# Design review: a minibinder against RelE

The target is the bacterial addiction module toxin RelE.

Target sequence: MTMNFDEVPEFQKELKRLAKKYKSLHDDLQEFRNVVSAVPLGNSKHFNVITKTEVLHIVKARLFCRYLKGASLRIIYAYFEQTLHIEFIELYYKGDKESEDNSRIKEYLINHQN

Starting binder sequence: DDEEEDMEEYFLEAIEALRQALERLKARGSSEEDREEIEKLERALRRLMRRYRRWKRYRKERE

The predicted pose of the binder on its target:
């Protein structure tokens, strides 16, 4: 049973920008992929299911980065249980903004309706 | 400090989740795909434990 991962273009841009500052970020993200492959919805303490539809869950999670103190990064993803698929939607440093972009989540949900 | 406690819980919960997934596969697994998944999870668990130890050392250096 193998989890498949995709990334929306905006996430790819954010990852590229942040990885220039935080050299371990690609490794940190790979560790995150390994964890969510085993626990896609995680434990409610570090993972927050923002929205659930008939086909997906939108989850906000903390992402550890070696070069940042604590769990200062936030990652938003969609989990498609039926197809074992995760798509990363947003990646941000908590110091740069306080919360995720709800407009991007709404647009994502509109584009992935049944 | 709340974030540091949250990070330890993050690591410990992820480690336990991988251990449980691994135990289920070992108890069930007899196929080639199961064996490959077992090896993948064992590697992931080992790497995660190493990351946890490094994080704990970083935390102590701040004290």

All structures and effects on binding described here are computed, not measured by experiment.

## Along the binder's helices

The first step is Tyr58→Asp, near the end of the binder's second helix. The starting design cannot be placed reliably on RelE, so Tyr58 has no contacts to describe. Were the binder to take on this mutation, the predicted result would be little change in binding. The variant's placement is also uncertain, which leaves no structural basis for judging an acid against an aromatic ring here. The starting design remains the current lead.

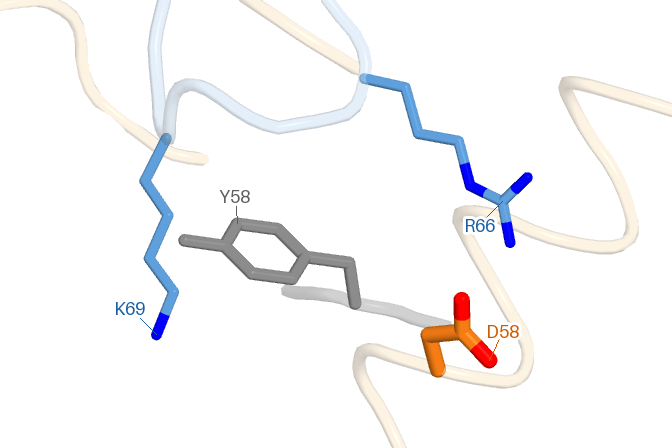
Tyr58→Asp, with the old side chain in gray, the new one in orange, and target residues Arg66 and Lys69 in blue. These views use one predicted model apiece and draw its polar contacts as dashes; the text counts only contacts that most of the models share.

Tyr10→Arg puts a flexible, positively charged side chain into the first helix, again replacing a ring whose partners cannot be assigned. Relative to the current lead, predicted binding deteriorates. No dependable binding mode emerges, so contacts cannot explain the decline. Tyr10 stays.

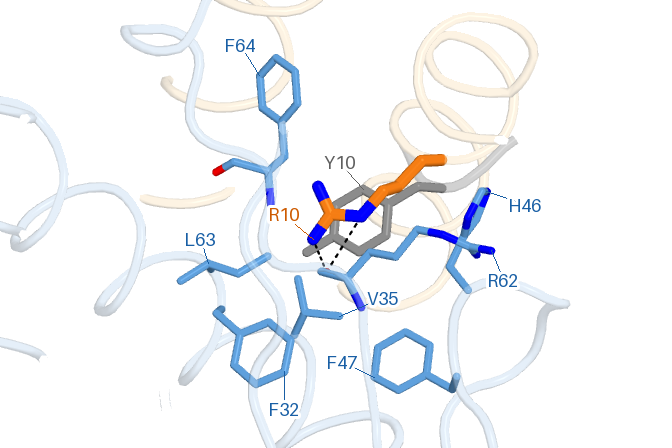
Tyr10→Arg, shown with target residues including His46, Phe47, Arg62 and Phe64.

One turn along the same helix, Ala14→Leu enlarges a small side chain that likewise has no established partner. Following this mutation, the binder is predicted to bind RelE more strongly. The model now settles on a binding mode, with Leu14 resting against the target's Phe47. Leucine probably reaches a hydrophobic surface that alanine's methyl group cannot, giving the helix an anchor. Ala14→Leu is carried forward.

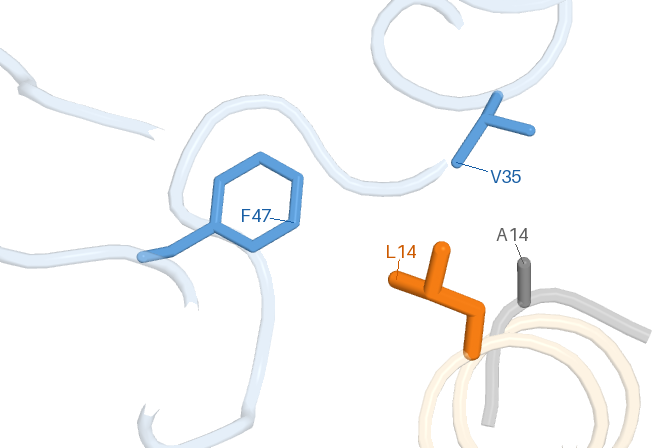
Ala14→Leu, shown with target residues Val35 and Phe47.

## Around the target's Phe64

Arg51→Thr shortens a residue in the second helix. Arg51 lies against the target's Asp28, Glu31 and Phe64 and forms a salt bridge with Asp28. In the computed comparison, the variant behaves as an improved binder. Thr51 stays in contact with Glu31 and Phe64 and hydrogen-bonds to Glu31, as does the backbone of the binder's Leu48. The Asp28 salt bridge is gone, and the binder's Arg47 loses its packing and salt bridge with Glu31. A compact hydroxyl side chain may seat the helix well enough to outweigh those charge pairs, which often contribute little when exposed to water. Thr51 joins the current lead.

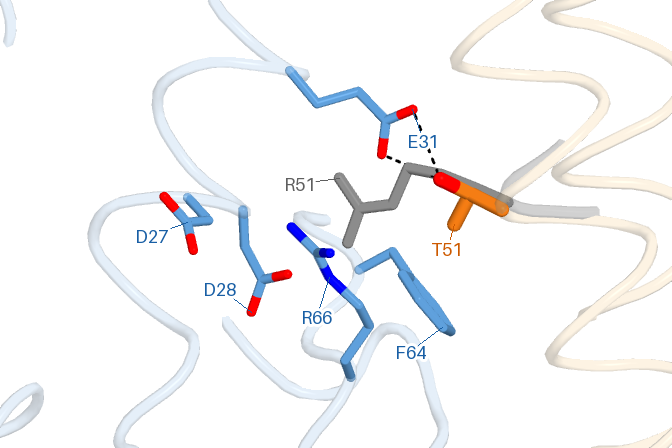
Arg51→Thr, shown with target residues Asp27, Asp28, Glu31, Phe64 and Arg66.

Met7→Thr alters a first-helix residue that touches the target's Phe64, Gly70 and Ala71. On this prediction, the mutation would make binding stronger. Thr7 still meets Phe64 and Gly70, and it now hydrogen-bonds to the backbone of Ala71. On the binder's other helix, Trp55 settles against the target's Lys69 and bonds to its backbone, while the bond from Leu48 to the target's Glu31 disappears. Loops often leave backbone polar groups available, and threonine seems well sized to satisfy one while keeping some nonpolar contact. The mutation is kept.

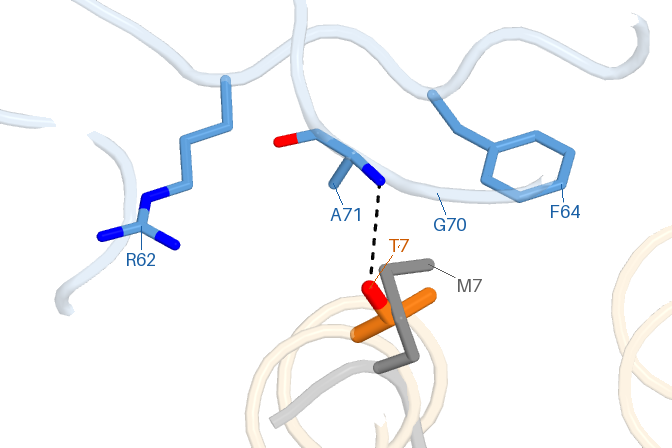
Met7→Thr, shown with target residues Arg62, Phe64, Gly70 and Ala71.

Thr7→Gln replaces that threonine, with its contacts to the target's Phe64, Gly70 and Ala71, by a longer polar residue. The model suggests this may leave the binder less potent than the current lead. Gln7 retains only Gly70. The binder's Trp55 and Leu18 lose their packing with the target's Lys69 and Val39, respectively, and its Glu13 no longer bonds to the target backbone at Lys45. Gains elsewhere, including a salt bridge from the binder's Asp6 to Lys45, do not compensate. Since both methionine and glutamine fare worse than threonine, the site probably needs a hydrogen-bonding group held close to the helix. Thr7 stays.

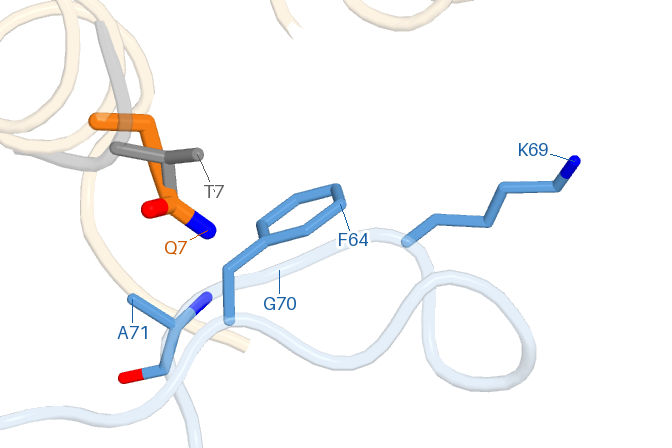
Thr7→Gln, shown with target residues Phe64, Lys69, Gly70 and Ala71.

## The target's helix around Val35 and its amino terminus

Leu14→Ser puts a small polar residue where leucine lies against the target's Val35 and Phe47. Were the binder to adopt it, the expected result would be weaker binding. Ser14 only grazes Val35 and does not reach Phe47. Neighboring contacts shift too: the binder's Tyr10 loses its bond to the target backbone at Arg62 and gains one to the target's His46, while the binder's Ala17 replaces Leu18 against the target's Val39. The likely cost is leaving a hydrophobic patch poorly covered. The current lead keeps Leu14.

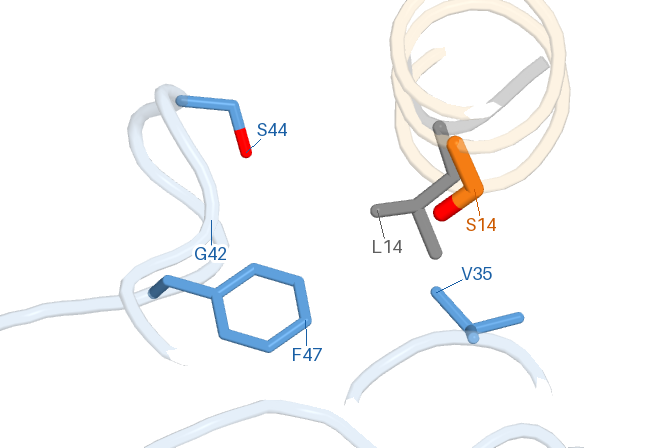
Leu14→Ser, shown with target residues Val35, Gly42, Ser44 and Phe47.

Arg47→Ser removes a positive charge from the second helix, where the arginine now makes only glancing contact with the target's Glu31. Relative to the current lead, computed binding is essentially unchanged. Ser47 hydrogen-bonds to Glu31, while the binder's Glu13 loses its bond to the target backbone at Lys45. These changes may offset each other, or both may be minor. The mutation is not kept.

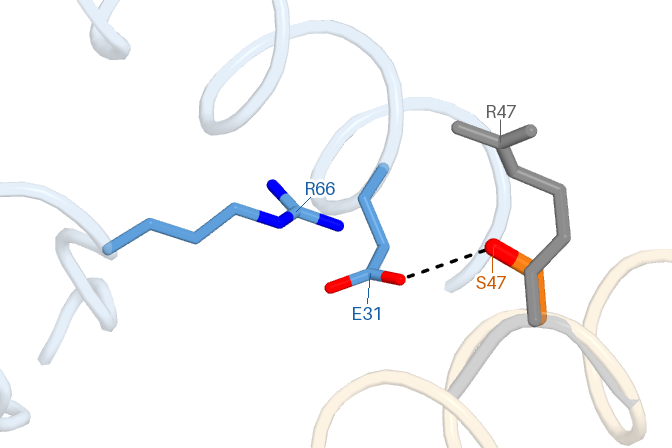
Arg47→Ser, shown with target residues Glu31 and Arg66.

Glu37→Asp shortens an acidic side chain, early in the second helix, that hydrogen-bonds to the backbone of the target's Met1. Following the mutation, the binder is modelled to bind about as strongly as before. Asp37 makes the same bond, perhaps because the end of the target chain is flexible enough to meet either length. Glu37 remains in place.

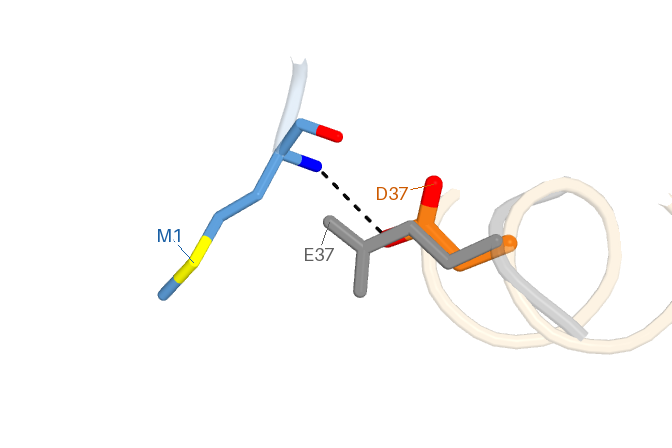
Glu37→Asp, shown with the target's Met1.

Ala21→Lys introduces a long, charged side chain into the first helix, where alanine just brushes the target's Ala38 and Val39. In the prediction, the variant behaves much like the current lead. Lys21 is no more engaged than alanine, which suggests a rim position where extra length extends into solvent. The binder's Glu9 loses its packing with the target's Lys45, Glu13 its bond to that residue's backbone, and Leu41 its packing with the target's Ala38, all without evident cost. Ala21 stays.

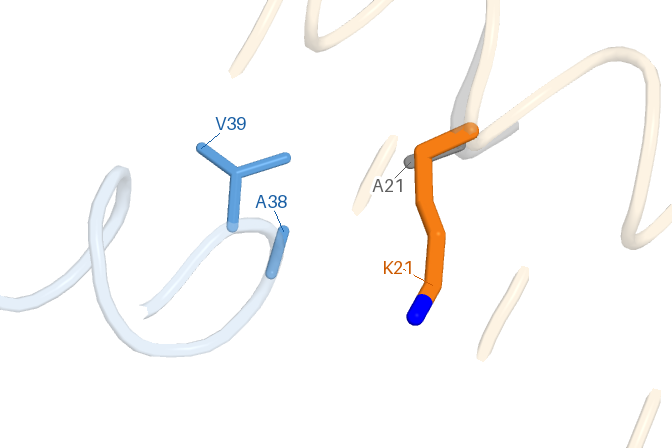
Ala21→Lys, shown with target residues Ala38 and Val39.

Leu48→Phe changes a second-helix residue that is only in light contact with the target's Glu31 and Val35. By this prediction, the mutation would strengthen binding. Phe48 sits firmly against both residues. The binder's Leu14 also reaches the target's Gly42, although its Tyr10 loses contact with the target's Phe64. The larger ring probably fills space that leucine leaves open, covering Val35 and the nonpolar stem of Glu31. Phe48 is carried forward.

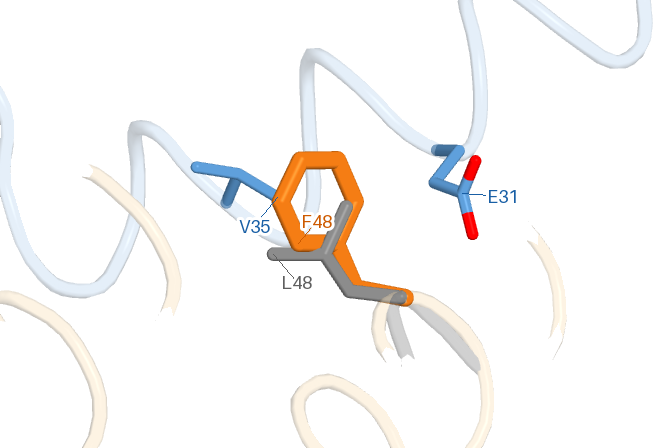
Leu48→Phe, shown with target residues Glu31 and Val35.

Glu37→Asp returns with Phe48 now in the binder and Glu37 still bonded to the backbone of the target's Met1. The calculation suggests it may leave the binder about as potent as the current lead. Asp37 keeps the bond and adds some packing against Met1, while the binder's Leu14 loses touch with the target's Gly42. Either acid appears adequate in both backgrounds, and the current lead is unchanged.

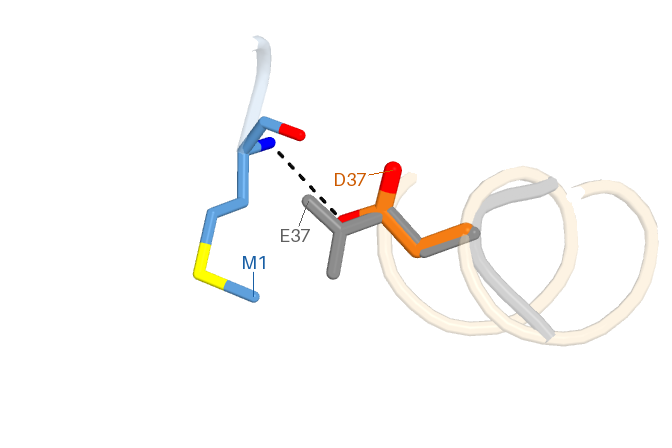
Glu37→Asp, shown beside target residue Met1.

Leu41→Ala trims a second-helix side chain that rests on the target's Ala38. Were the binder to take this on, the predicted result would be no appreciable change in binding. Ala41 scarcely reaches Ala38, but the binder's Lys40 gains a hydrogen bond to the target's Thr2, and its Ala44 meets the target's Asn34. These neighbors may make up the difference, or the leucine contact may contribute little. Leu41 is retained.

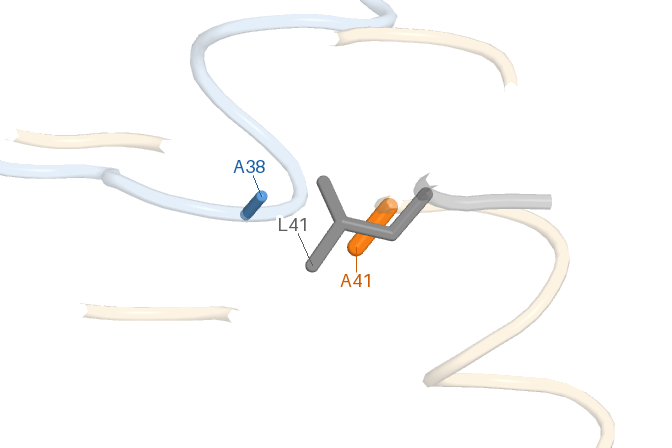
Leu41→Ala, shown with the target's Ala38.

## The middle of the binder's first helix

Glu13→Ile swaps an acid for a branched hydrophobic residue. Glu13 hydrogen-bonds to the target's Ser44 and to the backbone of its Lys45. Against the current lead, predicted binding holds roughly level. Ile13 gives up those bonds and instead lies against the target's Asn43 and Ser44, while the binder's Leu14 loses contact with the target's Gly42. This loop seems to accept either polar bonding or simple packing. The mutation is not adopted.

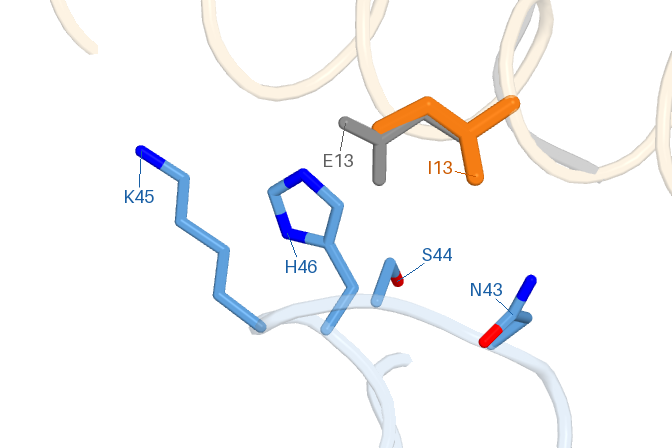
Glu13→Ile, shown with target residues Asn43, Ser44, Lys45 and His46.

Phe11→Leu replaces an aromatic ring that sits against the target's Phe64 with a smaller aliphatic group. Following this mutation, the binder is expected to bind more weakly. Leu11 still touches Phe64. The binder's Leu14 loses the target's Gly42, but that also happens in neutral steps, so the contacts alone do not explain the result. One possibility is that a ring covers Phe64 more fully than leucine can. Phe11 stays.

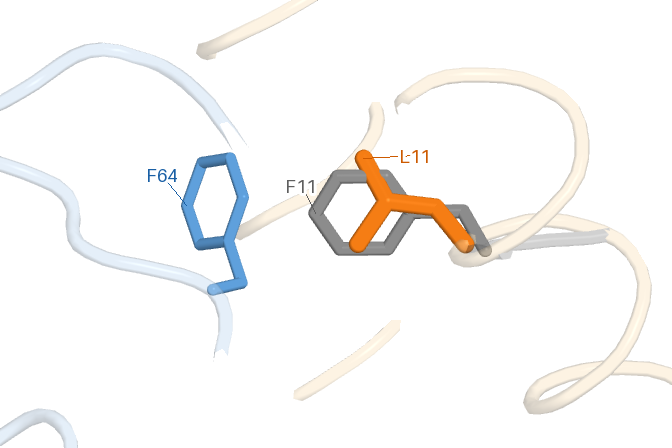
Phe11→Leu, shown with the target's Phe64.

Leu14→Ser is tried again, now that the leucine touches the target's Gly42 as well as Val35 and Phe47. On this prediction, it would make binding weaker. Ser14 has no consistent contact with RelE, and the binder's Glu9 loses its packing with the target's Lys45. Even with the binder's Phe48 on Val35, position 14 apparently still needs hydrophobic bulk. Leu14 is retained.

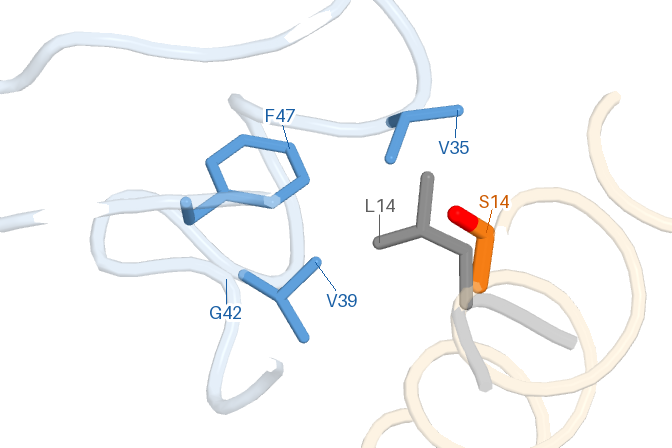
Leu14→Ser, shown with target residues Val35, Val39, Gly42 and Phe47.

## The interface as a whole

The best design overall carries Met7→Thr/Ala14→Leu/Leu48→Phe/Arg51→Thr. It is predicted to bind far better than the starting design, and its interface is modelled with confidence.

Final binder sequence: DDEEEDTEEYFLELIEALRQALERLKARGSSEEDREEIEKLERALRRFMRTYRRWKRYRKERE

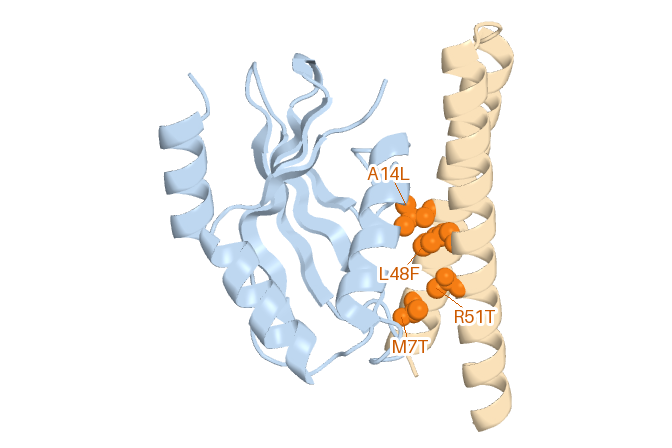
The whole final complex, with RelE in pale blue, the binder in pale orange, and the side chains that differ from the start as orange spheres.

The predictions favor a hydrophobic center built from both binder helices. Leucine at position 14 covers the target's Val35 and Phe47, phenylalanine at 48 lies across Glu31 and Val35, and phenylalanine at 11 meets Phe64. Beside this center they favor short hydrogen-bonding side chains: threonine at 7 for the target backbone at Ala71, and threonine at 51 for the target's Glu31 and Arg66.

The binder's Tyr10 also looks worth keeping. In the final model it touches the target's His46, Arg62 and Ala71, although its only replacement was tried before there was a reliable binding mode. The binder's Trp55 and Leu18 add packing, and its Glu3, Asp6 and Glu9 form salt bridges with the target's Lys94, Arg62 and Lys45, respectively, but no step tests their importance.

The substitutions tried at binder positions 13, 21, 37, 41 and 47 make little predicted difference, so a new contact at these sites need not mean a gain. The predictions argue against a small residue at 14, leucine in place of the rings at 11 and 48, arginine at 10, and long, flexible side chains at 7 and 51.